# Editing a minibinder against a histidine kinase

Our target was a histidine kinase, possibly a single domain of it: MNLGELVKKKGAEVFSVKAKNTVATALVAMNEKHIGAMLVLDEEGKLAGIITERDLLMVCHKCGEVKYVHELMTAKDKLFCLNPKDSIQDAMKLMTSKKVRHLPILEGDALVGIVSIGDIVKELLEEVEQENKYLNEYITGQNI

We started from this minibinder: MRLTEEEVDKIVDRLLENVPEFGFSDKTKDKARRVVRRLLRLGMSNEDIIELAGDIVEEVVREKLNQ

The two are predicted to dock like this:
């Protein structure tokens, strides 16, 4: 399975905020959507960075000195990105080696989605469960 | 020195035992073990396998909490 198929399976909607949005806006959006990261876009709608729940926790450490997403985000020039044709294995290796838990998925300049380590793990667990159901049906003779 | 499938199973079992308040079924344990064994067969490093085993157990726990 490639990353494009994973993004499509988890839901094609890519959640984002603007770099000029407040940190409070990003926090509310993450809570409402039950997500741990959002892409950050500039005024032209192009990728500017990524902001995560972990980043938002650092605001407490700074005693509220940070007000805007662009002040807290991981900027695009520091991001590790992959292509929709890259494999889940490629993503796992990059996430572990670079110590990141989310990867933007780009095709050229086009934003395809974002993949988390949780998305990958969930897919692997589902694949094993499907294999078990197939084998169980075959062994018990219920597979006709 | 590469981990064996038996050592991977023990790592998964020990991680799940660290959350004793959840009575994980043998089916759930086997599912988690099989995913981690796949990482071994893909030729991932021991360090990556151990880190990802933690993430797999975390997802299994999260699934239990949502039931």
């Amino acid at each position: 399975m490639n990353l494009g198929e994973l993004v499509k399976k988890k839901g094609a909607e890519v959640f984002s905020v603007k770099a000029k949005n407040t940190v409070a806006t990003a926090l509310v959006a993450m809570n409402e959507k039950h997500i741990g990261a959002m892409l950050v876009l500039d005024e032209e709608g192009k990728l500017a960075g990524i902001i995560t729940e972990r980043d938002l926790l650092m605001v407490c450490h700074k005693c509220g000195e940070v007000k805007y997403v662009h002040e807290l985000m991981t900027a695009k020039d520091k991001l590790f990105c992959l292509n929709p044709k890259d494999s889940i294995q490629d993503a796992m290796k990059l996430m572990t080696s670079k110590k990141v838990r989310h990867l933007p998925i780009l095709e050229g300049d086009a934003l395809v989605g974002i993949v988390s380590i949780g998305d990958i793990v969930k897919e692997l667990l589902e694949e094993v469960e499907q294999e078990n159901k197939y084998l169980n049906e075959y062994i018990t003779g219920q597979n006709i | 020195m590469r981990l064996t499938e038996e050592e991977v199973d023990k790592i998964v079992d020990r991680l799940l035992e660290n959350v004793p308040e959840f009575g994980f079924s043998d089916k759930t344990k086997d599912k988690a073990r099989r995913v981690v064994r796949r990482l071994l067969r893909l030729g991932m490093s021991n360090e990556d396998i151990i880190e990802l085993a933690g993430d797999i157990v975390e997802e299994v726990v999260r699934e239990k909490l949502n039931q």

Every structure and binding change here was predicted by computation, and none was measured.

## Design 1

We began with the binder edits Met44Leu + Glu51Ile + Glu59Gln, and the modelled interaction got weaker. On the target, Met44 had touched Met92 and Lys93, Glu51 had formed a salt bridge with Lys99, and Glu59 had lain against Val121, Lys122 and Leu125. No reliable complex emerged to show which edit mattered. The starting sequence remained our template, the best design so far.

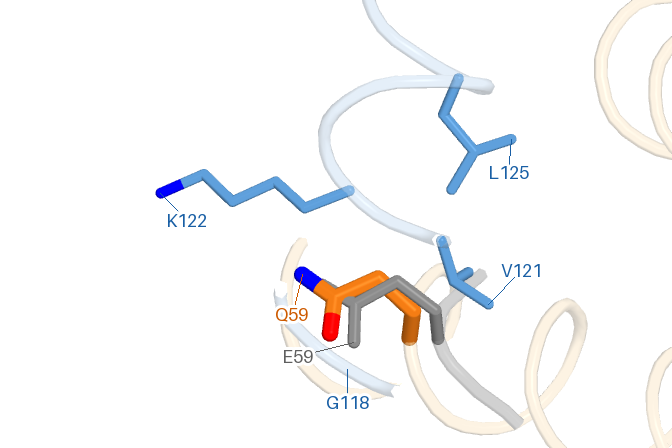
Glu59Gln near target Val121, Lys122 and Leu125, with the old side chain gray, the new one orange and the target's residues blue. Here and below, any dashes link polar atoms that lie close in one sampled model; the text counts only contacts that most of the models share.

## Design 2

Lys31Arg + Leu52Glu underperformed badly in silico. Arginine kept the charge that had paired with the target's Glu129, but glutamate replaced a leucine nestled among the target's Met92, Thr96 and Ile117. Burying a charge there was plausibly costly, although the binder could not be placed with confidence.

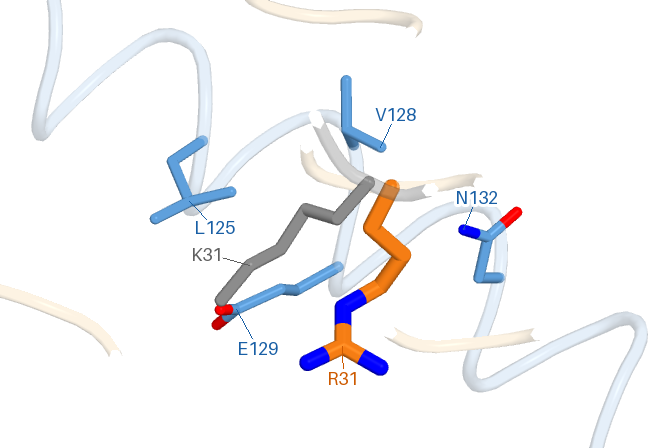
Lys31Arg beside target Leu125, Val128, Glu129 and Asn132.

## Design 3

Arg34Gln + Glu51Ile was predicted to boost binding and became the template. Glutamine did what arginine had done, touching the target's Val128 and hydrogen-bonding to its Asn132, without a charge. Ile51 gave up the salt bridge to target Lys99 and only grazed Thr96, so the contacts did not explain the gain.

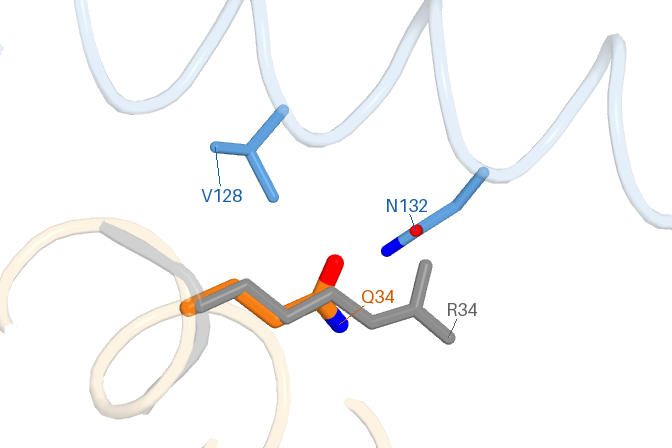
Arg34Gln with target Val128 and Asn132.

## Design 4

With Leu39Met + Ile51Val, the predicted effect was strongly negative. Leu39 had rested on the target's Met92, while Ile51 had scarcely reached its Thr96. Perhaps flexible methionine fitted less snugly than branched leucine, but the pose was uncertain and the edits were not separated.

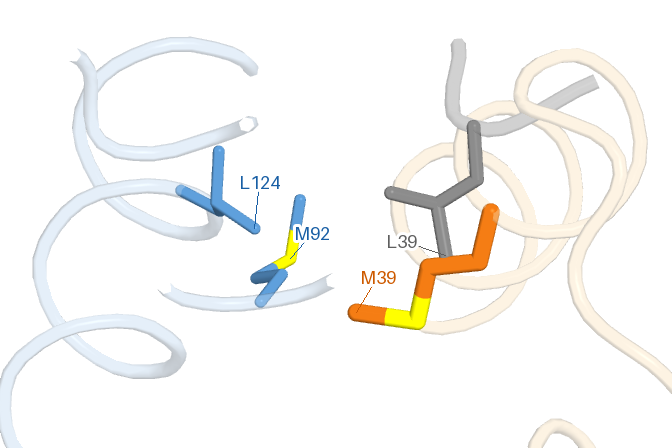
Leu39Met near target Met92 and Leu124.

## Design 5

Next came Leu42Arg + Glu58Asp, which was expected to reduce affinity sharply. Leu42 had leaned on the target's Gln89, and Glu58 had just brushed its Arg101. Arginine may have spoiled the first contact, and shorter aspartate may have fallen short of the second, but we had no dependable structure to check.

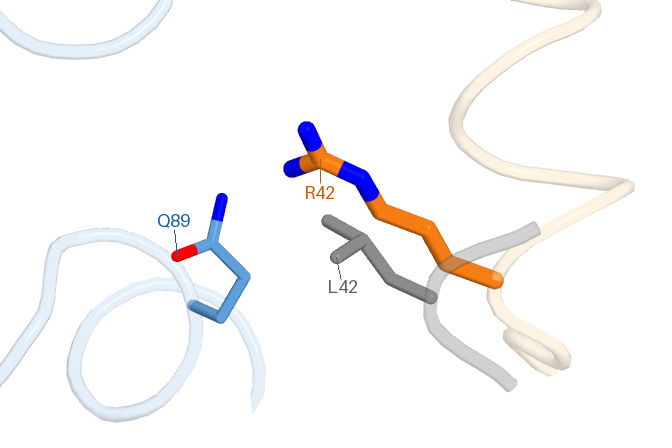
Leu42Arg beside target Gln89.

## Design 6

Val35Phe + Leu39Phe made the modelled interaction much weaker. Val35 had sat against the target's Leu124, Leu125 and Val128, and Leu39 against its Met92. Two aromatic rings were probably too bulky for this hydrophobic surface, though their placement was unresolved.

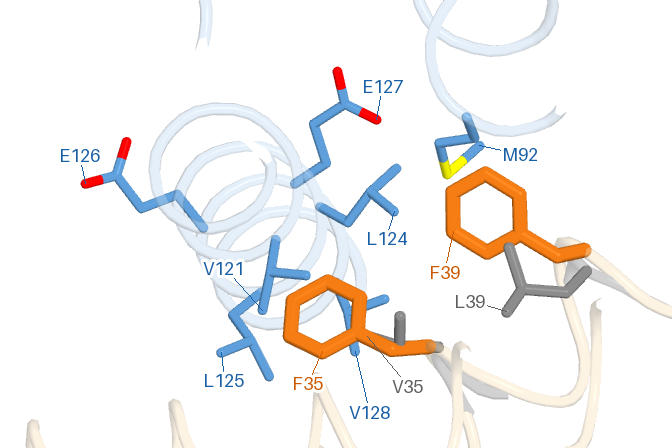
Val35Phe + Leu39Phe laid onto the earlier pose, near target Met92, Leu124, Leu125 and Val128.

## Design 7

Met1Ser + Val35Ala outperformed the template in silico, and both edits were carried forward. Binder position 1 had no lasting target contact before or after. Ala35 kept the target's Leu124 but let go of its Leu125 and Val128. How could less contact help? A smaller side chain might have let the helices settle together, though the contacts alone did not show that.

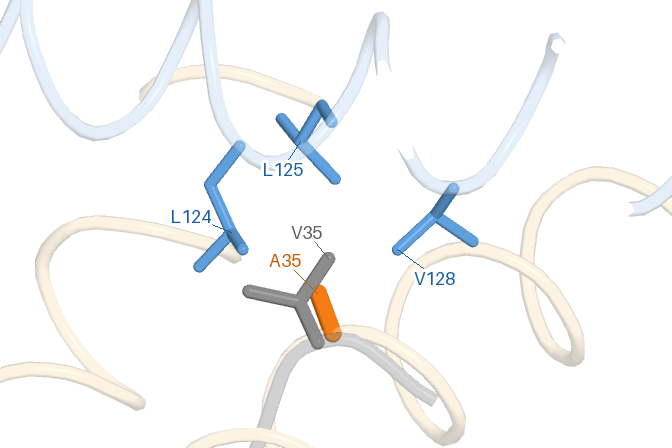
Val35Ala facing target Leu124, Leu125 and Val128.

## Design 8

Arg38Lys + Asp48Ala + Glu59Gln was expected to enhance affinity, giving us a new template. Lys38 preserved the salt bridges to the target's Glu127 and Glu131, and Gln59 kept glutamate's packing partners. Ala48 lost a hydrogen bond to target Thr96 but still touched it.

Elsewhere, the binder's Glu47 gained a salt bridge to target Lys99, while its Lys31 slipped off target Val128. Removing two acidic groups from packed positions may have made it easier to shed water, but no edit could be credited alone.

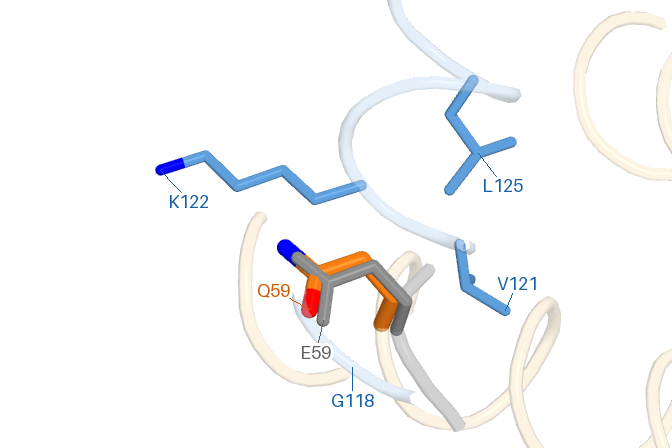
Glu59Gln among target Gly118, Val121, Lys122 and Leu125.

## Design 9

Glu47Trp + Leu52Ala + Glu58Asp was predicted to diminish binding greatly, and gave no trustworthy pose. Tryptophan removed the charge that had paired with target Lys99, and aspartate shortened a side chain that had hardly reached target Arg101. Alanine likely left a hollow where Leu52 had met the target's Met92, Thr96 and Ile117.

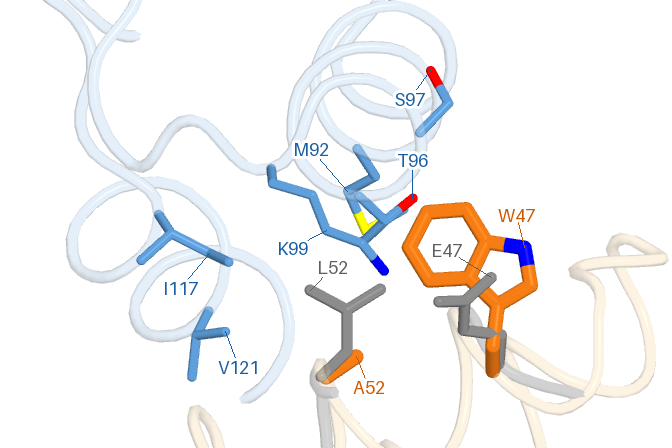
Leu52Ala + Glu47Trp laid onto the earlier pose, near target Met92, Thr96, Lys99 and Ile117.

## Design 10

Ala32Leu + Leu39Ile underperformed in silico. Leu32, despite its size, still only skimmed the target's Leu125. Ile39 held target Leu124 but lost Met92, suggesting that the position of the branch mattered. The binder's Ile51, Ile56 and Gln59 also lost some packing, which new contacts from its Lys31 and Glu58 apparently did not offset.

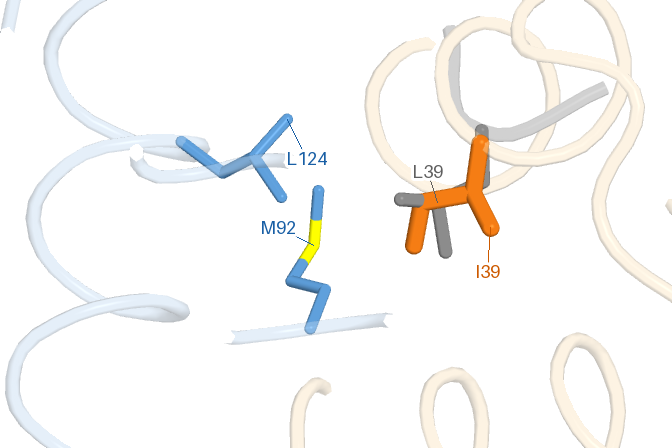
Leu39Ile with target Met92 and Leu124.

## Design 11

The modelled interaction became far weaker with Ala35Lys + Asp55Tyr + Gln59Asn. Lysine brought length and charge to where alanine had touched target Leu124. Tyrosine removed the acid paired with target Arg101, and asparagine shortened the reach toward target Val121, Lys122 and Leu125. With the geometry unsettled, any of these could have been responsible.

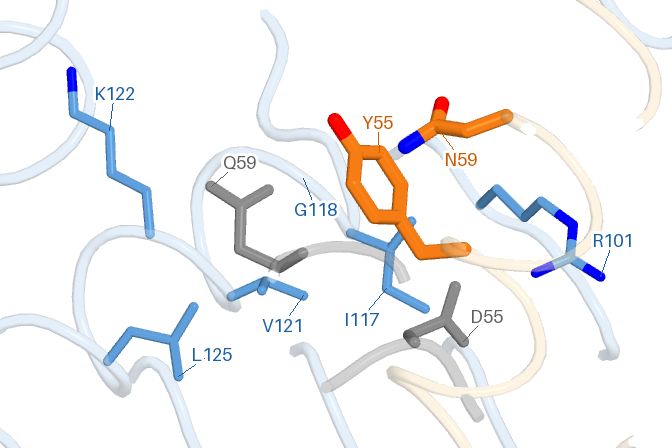
Asp55Tyr + Gln59Asn near target Arg101, Ile117, Val121, Lys122 and Leu125.

## Design 12

For Ala48Ile + Ile56Glu, the predicted effect was heavily negative. Ile56 had lain against the target's Val121, Leu124 and Leu125, which offered a carboxylate no partner. That mismatch seemed a likely cause, though without a reliable pose we could not exclude Ile48 crowding target Thr96.

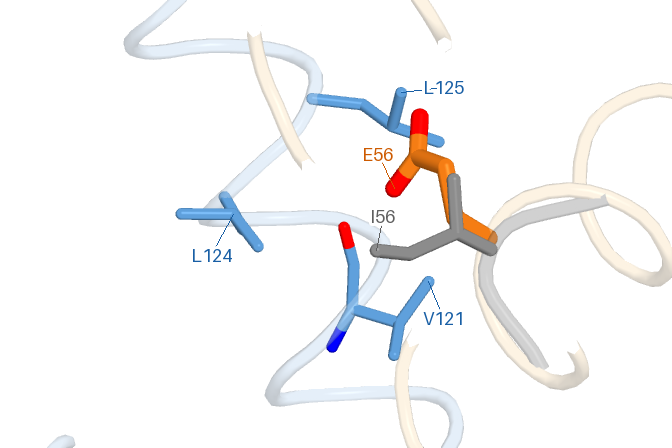
Ile56Glu laid onto the earlier pose, facing target Val121, Leu124 and Leu125.

## Design 13

Ala35Val + Asp55Lys was expected to reduce affinity substantially. Lys55 still touched the target's Ile117, but put a positive charge beside its Arg101, presumably turning attraction into repulsion. Val35 regained target Leu125 and Val128, yet the binder's Lys38, Leu39 and Ile56 all came off target Leu124, as though valine propped the surfaces apart.

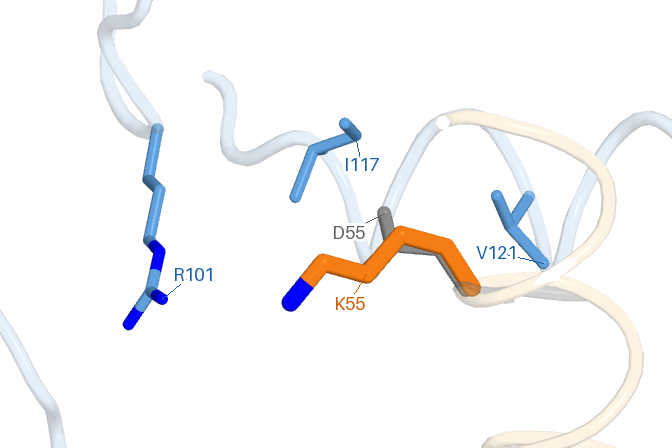
Asp55Lys beside target Arg101, Ile117 and Val121.

## Design 14

Leu39Val + Gln59Leu underperformed by a wide margin in silico. Leu59 kept glutamine's partners, whereas the shorter Val39 lost target Met92 and barely reached Leu124. The binder's Ala35, Lys38 and Ile56 lost that same leucine, although its Lys31 regained target Val128. Leu39 may therefore have supported the packing around it.

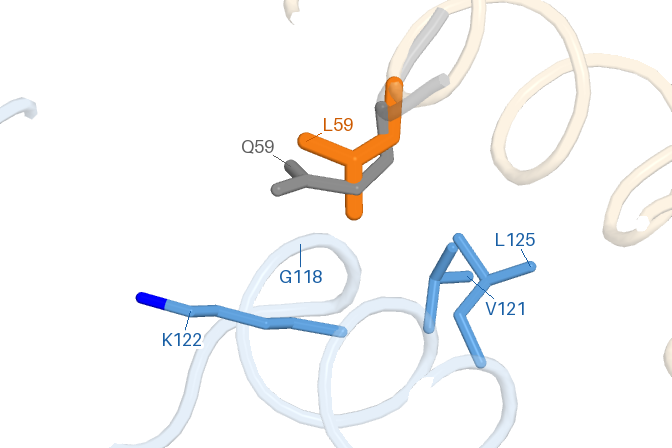
Gln59Leu near target Val121, Lys122 and Leu125.

## Design 15

With Lys31Leu + Val60Leu, the modelled interaction got stronger, and the pair entered the template. Leu31 traded a salt bridge with the target's Glu129 for packing across its Leu125, Val128 and Glu129. Leu60 stayed on target Leu125, and the binder's Glu58 gained a salt bridge to target Arg101. Fuller cover of this hydrophobic patch plausibly outweighed the lost charge pair.

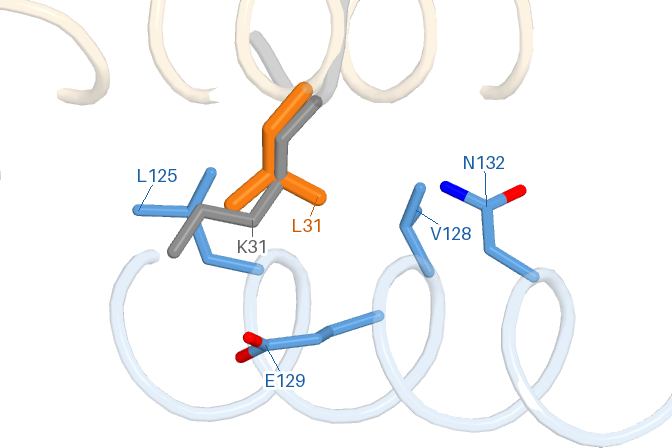
Lys31Leu with target Leu125, Val128, Glu129 and Asn132.

## Design 16

Glu5Ala + Glu17Ala left predicted binding essentially unchanged, so the template stayed as it was. Both positions lay on the binder's first helix, and neither made steady contact with the target as glutamate or as alanine.

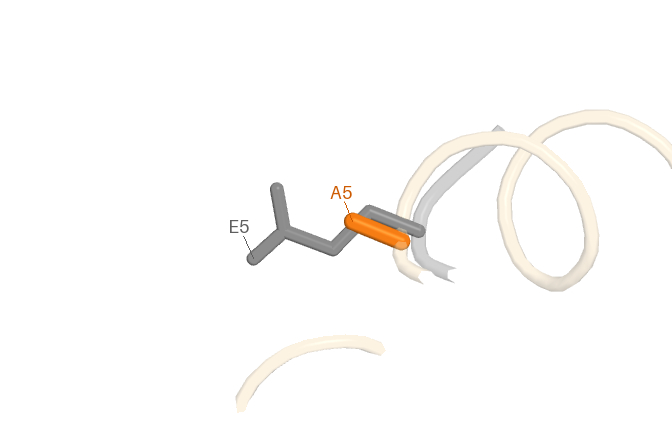
Glu5Ala, with no target residue close enough to be drawn.

## Design 17

Ala35Glu + Ile56Leu was predicted to diminish binding severely. Glutamate put a larger, charged group where alanine had met target Leu124, and leucine reshaped a side chain that had fitted target Val121, Leu124 and Leu125. The charge seemed the likelier culprit, but no convincing complex emerged to settle it.

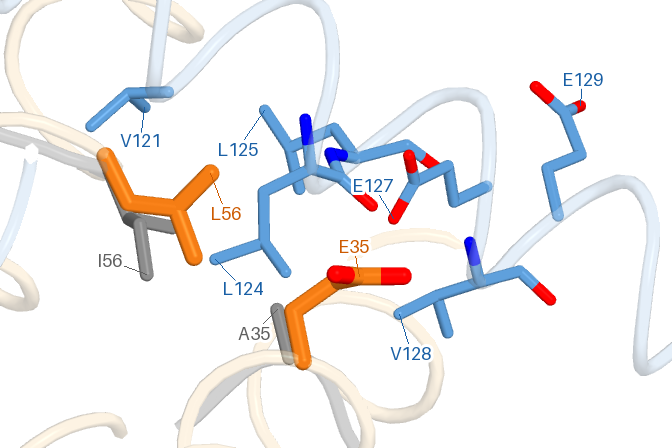
Ile56Leu + Ala35Glu laid onto the earlier pose, near target Val121, Leu124, Leu125 and Val128.

## What this target wanted

The best design overall was Design 15, which far outperformed the start in silico and had a confidently modelled interface. It carried Met1Ser + Lys31Leu + Arg34Gln + Val35Ala + Arg38Lys + Asp48Ala + Glu51Ile + Glu59Gln + Val60Leu.

Its sequence was: SRLTEEEVDKIVDRLLENVPEFGFSDKTKDLARQAVRKLLRLGMSNEAIIILAGDIVEQLVREKLNQ

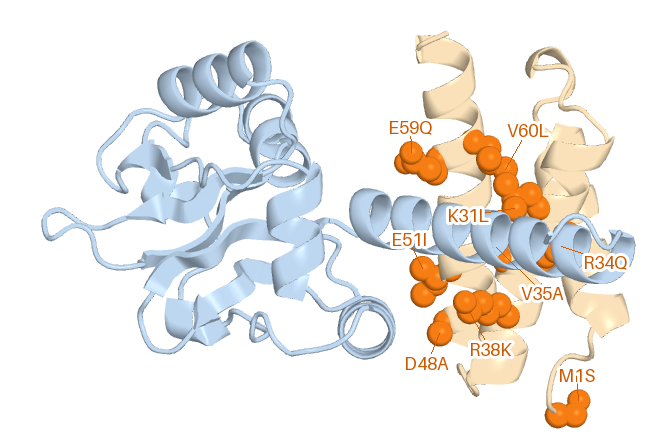
The whole final complex, with the target pale blue, the binder pale orange and side chains that differ from the start as orange spheres.

So what did the predictions favor? At the center was a hydrophobic face on the binder's second and third helices. Leu39 and Leu52 covered the target's Met92, Ile56 met its Val121, Leu124 and Leu125, and leucines at 31 and 60 joined in on that same Leu125. Small alanines suited binder position 35, against target Leu124, and position 48, against target Thr96.

Around that face, the predictions favored complementary charges: binder Lys38 toward target Glu127 and Glu131, binder Glu47 toward target Lys99, and binder Asp55 and Glu58 toward target Arg101. Neutral glutamines served at binder positions 34 and 59.

They disfavored designs with charge at binder positions 35, 42, 52 or 56, bulk at 35, a shrunken side chain at 52, or any tested replacement of Leu39 or Asp55. Because the edits always came in groups, each of these single-position preferences remained an inference.